# Fitting a helical minibinder to the loops of a response regulator

How does a helix grip a surface made mostly of loops? This site, on a response regulator transcription factor from Vibrionaceae, mixes greasy side chains with charged ones and exposed backbone. A binder has to cover the nonpolar parts while leaving the polar groups with partners or water.

Target sequence: MRILIVEDSVVIAEGLKKILSEQGFAVDMFHSGEQASHAIQTQQFDLLLLDLGLPDCDGLHILRNLRQTKRNLPILIISARAALKERILGLNEGADDYLCKPFEAEEVVARVHALLRRAASRVNNVIEHGQLTFNIVSKKVTFYGTDVLLHRRESSVLECLLSNVERVVSKPQIVQHISSFDDELSETAIETYISRLRKKFMPDLNIRTVRGLGYMLGKPTND

Starting minibinder, 84 residues: SDRREFRRVMFLLNQRGVLTEEEADELWAAYREGGHDAAMDLLLRNADRFAAEIERRGDPSLLRLLREFLERNPDRLRRARRRR

This is the structural model for those sequences.
């Protein structure tokens, strides 16, 4: 999953990027509203961390514009504006949550997971797919009740497929969702990770190649 | 079910390194092309080799699991050994 941070403080943005990257997210960051708006128009993100106090615009302007395009992007406001009126305004303009500075790293992580869980219509942090379980917070994977160790990239590809069961996901879409601007992840690498996942979870994990379009994880095998 | 237990046995044989890469690919191809029955027949034809490899690796719990699984299918195992 790919997160965009829009925060003018380099220290805060770097700290958030480190924390969220340790959670297995692909993380991009920008320090101005103009750069952020361009990135959002040209790339797909799964969640936005938005500081309201940007050097070139009010972050509420970005929020309003995003909601006018009817984007269903989860947005967490992070702001020094702690007054109740400011929090209510941000939520009424369409933010999904509001977190006042200063904040704890663990609170940001918890709120990010909660927003992503709501966007996926899940009630907990565990995806079950037949005999496979995937904990989206810990990245722990089990198959037939046995722990399965995955490389970080394999885990990210598996999560992407599990979040899109019965939907075709293209190789570019997989790359875009699991890598940041700083990553040099190729479409050929996706093929390798798919091959490894097929071998580790055969015969239960039904990953189909849809020629010219990408990959689709089918429904789990039932007896 | 027998089908679920077969899939569990396939997974454990592969995870524990009992299957060579080629054997894993063959079983997966048999499952994809001929379903459960084709993959089961292929596993049963190689059961003695798998048991020997498990014994060489010193994994008695996996060996017991395999033997218990084979004992649930005695007629099918007998037919597979005759065609080997």

All structures and binding effects here come from computation, not from measurement. Each variant is built on, and compared with, the template, meaning the best design so far. Substitutions are always in the binder.

## 1. Arg7Tyr + Gln15Arg

Would Arg7Tyr + Gln15Arg make a stronger or a weaker candidate? Prediction: much weaker, it seems.

In the template, Arg7 on helix 1 hydrogen-bonds to target Tyr144, lies against Pro203 and Thr221, and forms salt bridges with Asp204 and Asp223. Binder Gln15 hydrogen-bonds to the backbone of target Asp147. The variant has no reliable placement, perhaps because neutral tyrosine cannot replace those salt bridges.

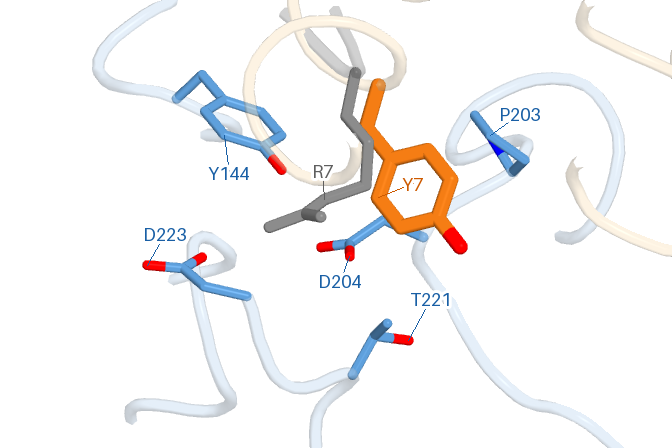
Arg7Tyr, with the old side chain gray, the new one orange, and target residues including Tyr144, Asp204 and Asp223 blue. In every panel, a dashed line is a polar contact in that particular model; only those that persist from model to model count as bonds in the text.

## 2. Arg7Tyr + Glu21Asp

Is Arg7Tyr + Glu21Asp expected to bind more tightly or more loosely than the template? Prediction: far more loosely.

Binder Glu21, on helix 2, pairs with target Lys199. Aspartate keeps the charge but shortens the reach. Again no convincing complex forms, which casts suspicion on the shared Arg7Tyr.

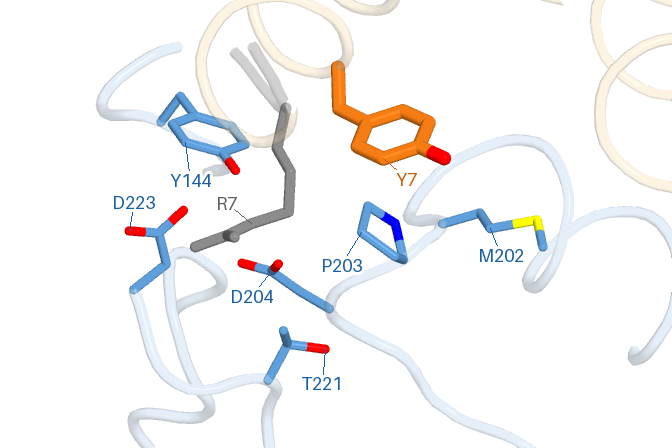
Arg7Tyr among target Tyr144, Met202, Pro203, Asp204 and Asp223.

## 3. Arg7Gln + Asp25Asn

Is Arg7Gln + Asp25Asn a gain or a loss for modelled binding? Prediction: seemingly a large loss.

Both substitutions turn a charged group into a neutral amide, giving up Arg7's salt bridges and the one from binder Asp25 to target Lys199. The binder's position becomes uncertain, suggesting that hydrogen bonding alone is a poor replacement.

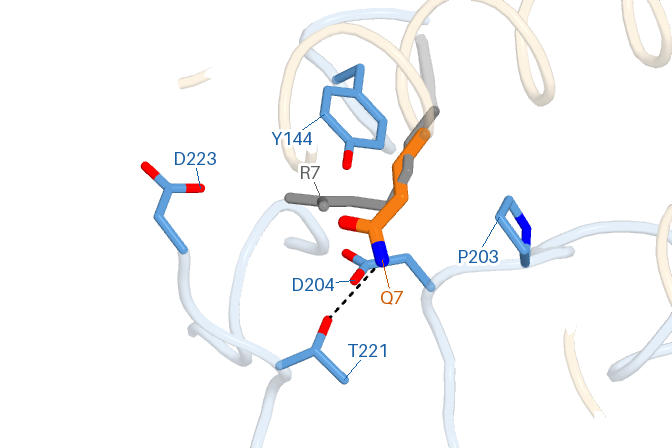
Arg7Gln beside target Tyr144, Asp204 and Asp223.

## 4. Ser1Asn + Arg8Tyr

Weaker or stronger in the model: the binder with Ser1Asn + Arg8Tyr? Prediction: much weaker.

The template's Ser1 touches target Asp223, and its Arg8 rests against target Tyr144. Arginine can offer an aromatic ring both a flat face and a positive charge. Losing that charge may matter, but the variant yields no dependable structure to inspect.

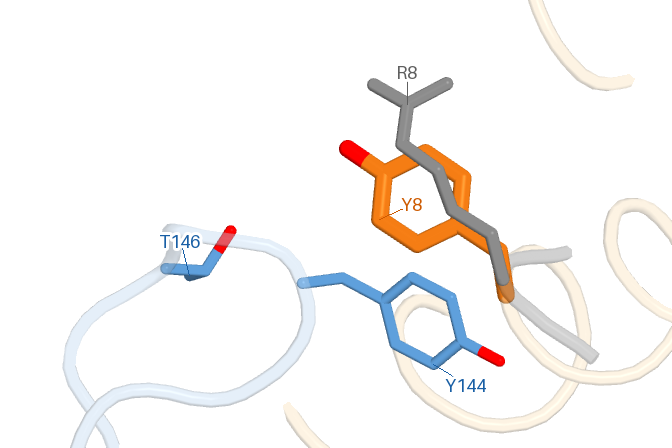
Arg8Tyr near target Tyr144 and Thr146.

## 5. Arg4Ser + Val9Leu + Glu71Arg

Would Arg4Ser + Val9Leu + Glu71Arg be a stronger or a weaker candidate? Prediction: neither; it seems equivalent, and the template stays.

Binder Arg4's salt bridge with target Asp223 gives way to a backbone hydrogen bond from Ser4. Binder positions 9 and 71 make no lasting contact before or after. This particular salt bridge therefore looks dispensable.

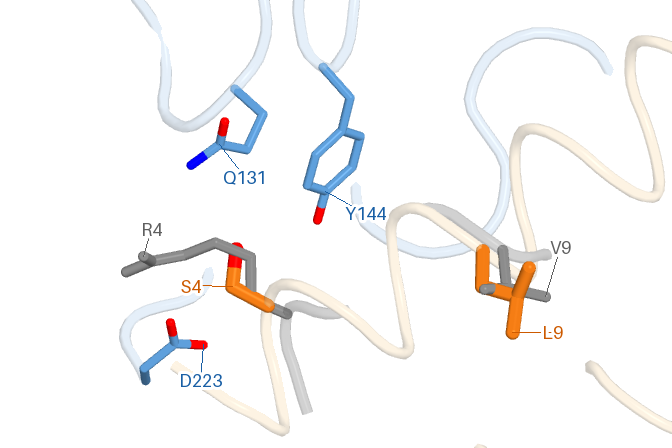
Arg4Ser and Val9Leu with target Gln131, Tyr144 and Asp223.

## 6. Arg8Ala + Phe11Tyr

Does Arg8Ala + Phe11Tyr tighten or loosen the modelled complex? Prediction: it loosens it greatly.

Binder Phe11 nestles against target Phe143, Thr146 and Val148, where an added hydroxyl may be hard to accommodate. Alanine at position 8 also removes most of the side chain that meets target Tyr144. Either could explain why the variant finds no clear fit.

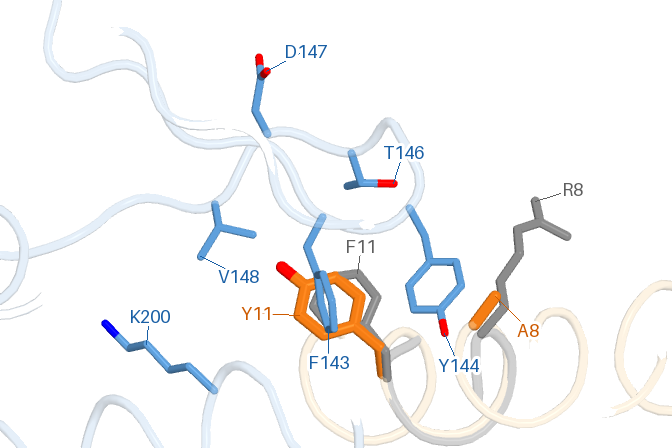
Phe11Tyr and Arg8Ala, overlaid on the template's pose, with target Phe143, Tyr144, Thr146 and Val148.

## 7. Arg4Leu + Gln15His

Should we expect a gain or a loss from Arg4Leu + Gln15His? Prediction: seemingly a gain, and this becomes the template.

Leu4 trades the salt bridge with target Asp223 for packing against target Gln131 and Tyr144, while binder Arg3 now meets Asp223. His15 lies against target Val148, where glutamine had bonded to the Asp147 backbone. Better nonpolar packing plausibly helps, though neither substitution can claim sole credit.

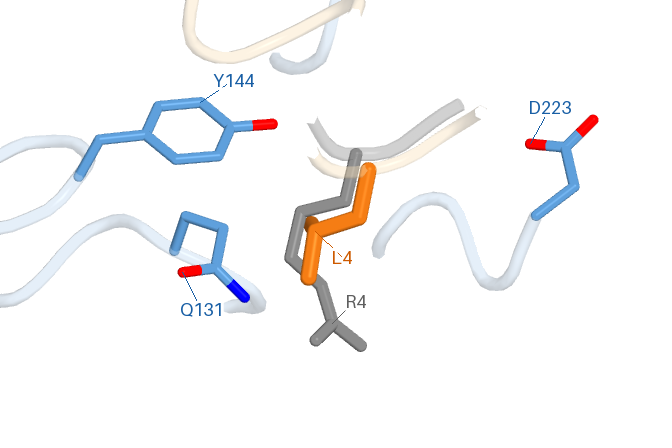
Arg4Leu with target Gln131, Tyr144 and Asp223.

## 8. Arg3Asn + Arg7His

Weaker or stronger, as computed: Arg3Asn + Arg7His? Prediction: weaker.

His7 still touches target Pro203 and hydrogen-bonds to Asp204, but the salt bridges and the bond to target Tyr144 are gone. Asn3 only grazes target Asp223. Binder Leu4 loses its packing too, so the effects reach beyond the substituted residues.

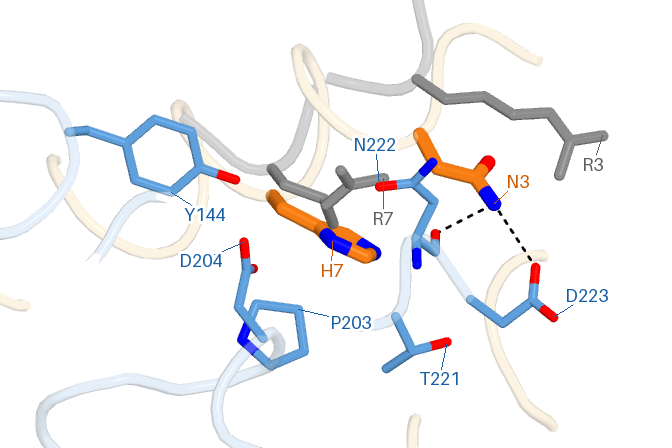
Arg7His and Arg3Asn near target Tyr144, Pro203, Asp204 and Asp223.

## 9. Met10Phe + Glu26Ala + Ala51Ile

Would Met10Phe + Glu26Ala + Ala51Ile make a stronger or a weaker candidate? Prediction: stronger, it seems, and all three are carried forward.

In the template, Met10 touches only target Pro203, whereas Phe10 covers Met202 as well. A broad aromatic face suits methionine and proline, making this the likeliest explanation. Binder positions 26 and 51 have no stable target contact, though they could contribute through the fold.

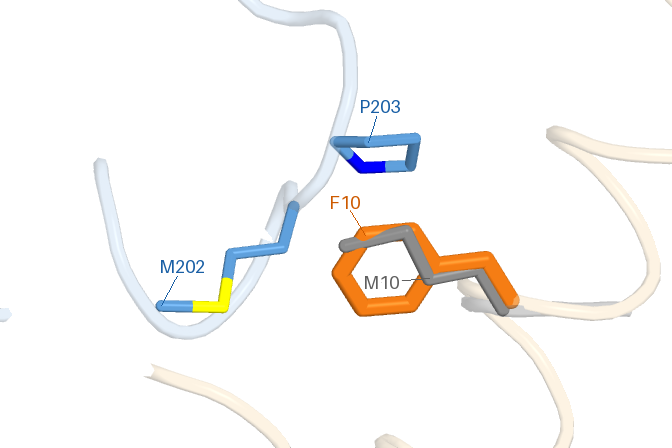
Met10Phe beside target Met202 and Pro203.

## 10. Arg8Tyr + His15Arg

Is Arg8Tyr + His15Arg expected to hold the target more tightly or more loosely? Prediction: far more loosely.

In this template, His15 both touches target Val148 and hydrogen-bonds to the Asp147 backbone, a fit that long arginine may miss. Binder Arg8, the partner of target Tyr144, is replaced too. No trustworthy complex emerges, echoing variants 1 and 4.

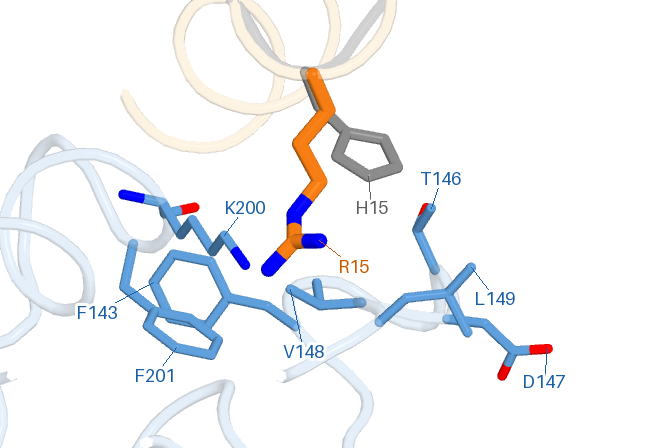
His15Arg, overlaid on the template's pose, near target Asp147, Val148 and Lys200.

## 11. Arg7Phe + Asp25Gln + Trp28Glu

Is Arg7Phe + Asp25Gln + Trp28Glu a gain or a loss? Prediction: seemingly a wash, so the template stays.

The binder, however, docks elsewhere. Phe7 lies against target Val11, Glu14, Gly15 and Lys18. Binder position 28 leaves target Met202 and hydrogen-bonds to target Ser9 and the backbone of Val10 and Val11, while position 25 loses its faint contact with Met202. The tie thus offers no evidence that the original site tolerates these substitutions.

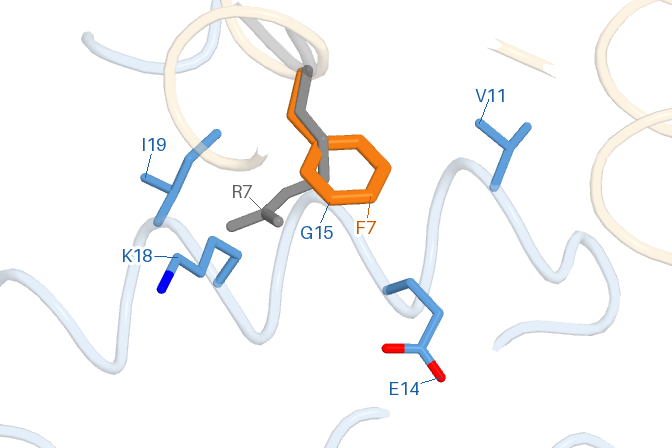
Arg7Phe, with the template overlaid on the variant's pose, near target Val11, Glu14, Gly15 and Lys18.

## 12. Arg3Leu + Arg7Lys

Weaker or stronger in the model: Arg3Leu + Arg7Lys? Prediction: much weaker.

Lys7 keeps the salt bridge to target Asp204 and hydrogen-bonds to Thr221, but misses Tyr144 and Asp223. Leu3 gives up only a glancing contact with target Asp223. Charge alone appears insufficient at position 7, probably because arginine's forked tip can span partners that lysine's amine cannot.

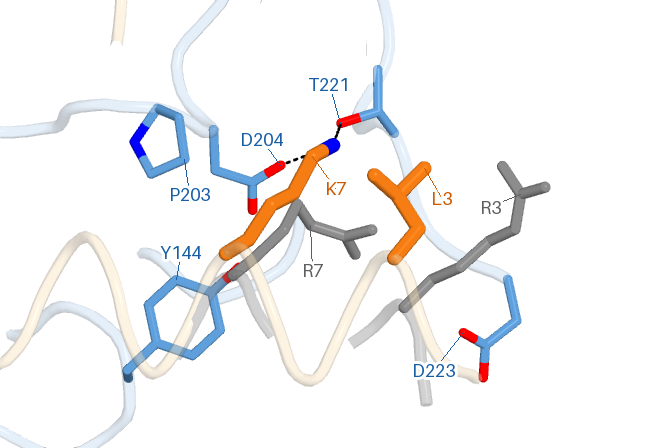
Arg7Lys and Arg3Leu with target Tyr144, Asp204, Thr221 and Asp223.

## 13. Arg8Phe + Asn14Trp

Would Arg8Phe + Asn14Trp be a stronger or a weaker candidate? Prediction: much weaker, it seems.

Binder Asn14 hydrogen-bonds to the backbone of target Lys199, and bulky tryptophan is unlikely to reproduce that geometry. Phe8 also removes the charge beside target Tyr144. With no reliable placement for the variant, both explanations remain tentative.

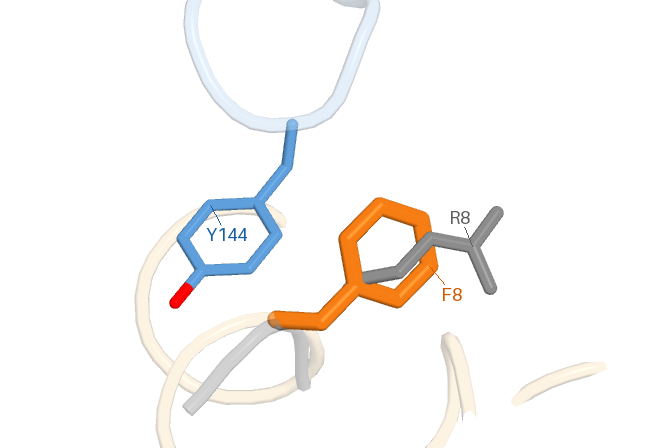
Arg8Phe, overlaid on the template's pose, beside target Tyr144.

## 14. Arg8Val + Trp28Glu

Does Arg8Val + Trp28Glu tighten or loosen computed binding? Prediction: it loosens it sharply.

Binder Trp28 rests on target Met202, an unpromising neighbour for a carboxylate. Short, branched valine is less favorable in a helix and may not reach target Tyr144 as Arg8 does. The variant settles into no definite orientation.

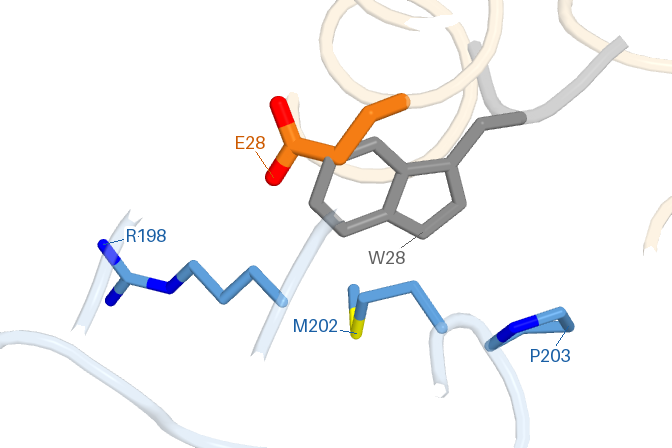
Trp28Glu near target Arg198, Met202 and Pro203.

## 15. Arg7Asn + Arg8Phe

Should we expect a gain or a loss from Arg7Asn + Arg8Phe? Prediction: seemingly a loss.

Phe8 preserves the contact with target Tyr144, so a ring can fit here. Asn7 touches target Pro203 and hydrogen-bonds to Asp204, but lacks arginine's salt bridges and its reach to Tyr144 and Thr221. That shrunken network is the more visible cost.

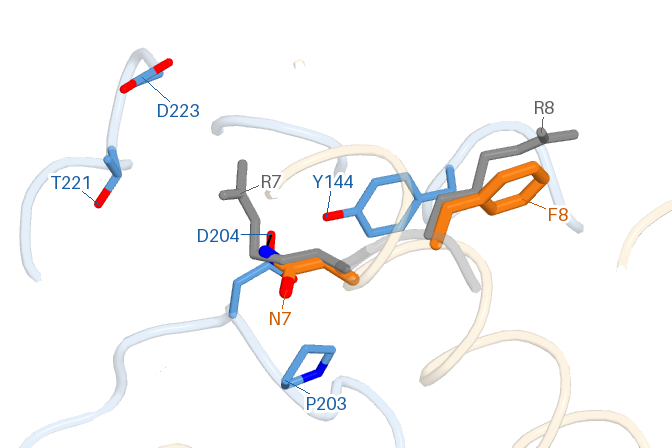
Arg7Asn and Arg8Phe with target Tyr144, Pro203 and Asp204.

## 16. Arg8Lys + Trp28Gln

Weaker or stronger, as modelled: Arg8Lys + Trp28Gln? Prediction: stronger, and this becomes the template.

Lys8 keeps a long, positive side chain against target Tyr144, which binder Arg7 now leans on as well. Gln28 retains tryptophan's contact with target Met202, touches Pro203 and hydrogen-bonds to its backbone. An amide can donate to that carbonyl, as charged glutamate cannot, which may help explain the contrast with variant 14.

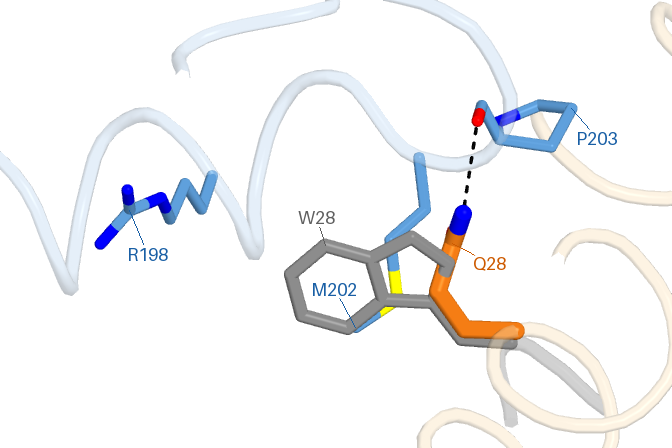
Trp28Gln near target Arg198, Met202 and Pro203.

## 17. Arg3His + Lys8Leu

Would Arg3His + Lys8Leu make a stronger or a weaker candidate? Prediction: much weaker, it seems.

The template's Arg3 meets target Asp223, and its Lys8 meets target Tyr144. The variant has no well-defined complex, possibly because helix 1 loses both reach and positive charge near the target's aspartates.

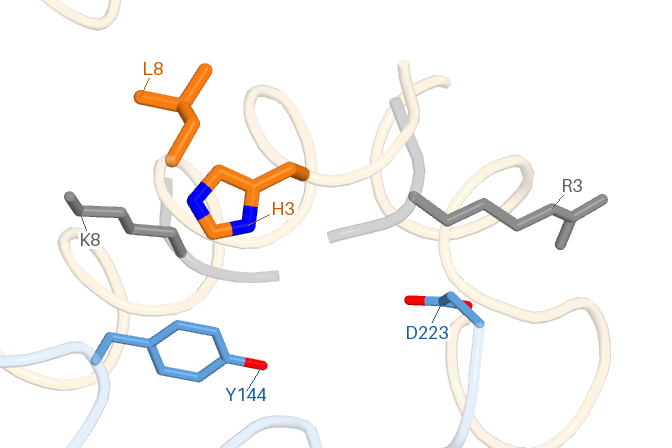
Arg3His and Lys8Leu, overlaid on the template's pose, with target Tyr144 and Asp223.

## 18. Phe10Ile + Asn14Glu

Is Phe10Ile + Asn14Glu expected to bind more tightly or more loosely? Prediction: far more loosely.

Isoleucine lacks the flat face that binder Phe10 presents to target Met202 and Pro203. Glutamate lacks the amide through which binder Asn14 can bond to the backbone of target Lys199. Either loss might account for the absence of a credible docking.

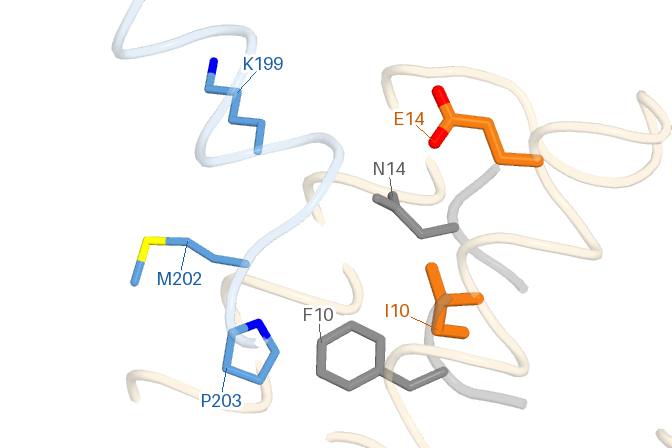
Phe10Ile and Asn14Glu beside target Lys199, Met202 and Pro203.

## What this target wants

The best design is variant 16, predicted to bind far better than the start. It carries Arg4Leu + Arg8Lys + Met10Phe + Gln15His + Glu26Ala + Trp28Gln + Ala51Ile.

Final sequence: SDRLEFRKVFFLLNHRGVLTEEEADALQAAYREGGHDAAMDLLLRNADRFIAEIERRGDPSLLRLLREFLERNPDRLRRARRRR

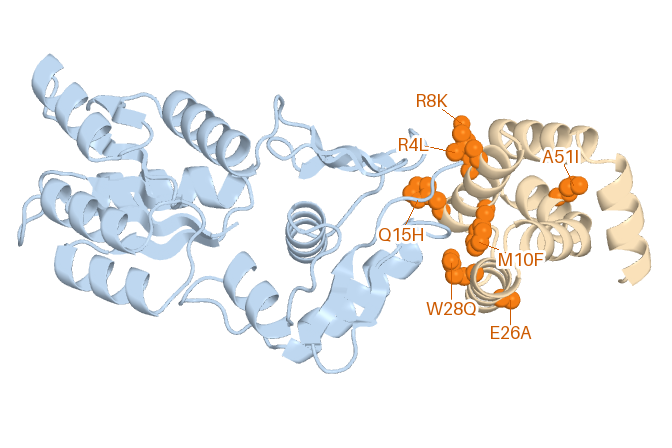
The final complex, with the target pale blue, the binder pale orange, and side chains that differ from the start as orange spheres.

No substitution is tested alone, so each preference is an inference. At this site, the predictions most clearly favor arginine at binder position 7, linking target Tyr144, Asp204 and Asp223. Around it they favor arginine at 3, leucine at 4 and a long positive side chain at 8.

Further along helix 1, they favor phenylalanine at 10 over target Met202 and Pro203, and at 11 against target Phe143, Tyr144, Thr146 and Val148. Binder Asn14, His15 and Gln28 supply hydrogen bonds to the target's backbone. On helix 2, Glu21 pairs with target Lys199, and Tyr31, never varied, rests on target Pro203.

The predictions disfavor replacing binder Arg7, even with lysine, and making position 8 uncharged. They also caution against tyrosine at 11, bulk or negative charge at 14, arginine at 15 and glutamate at 28.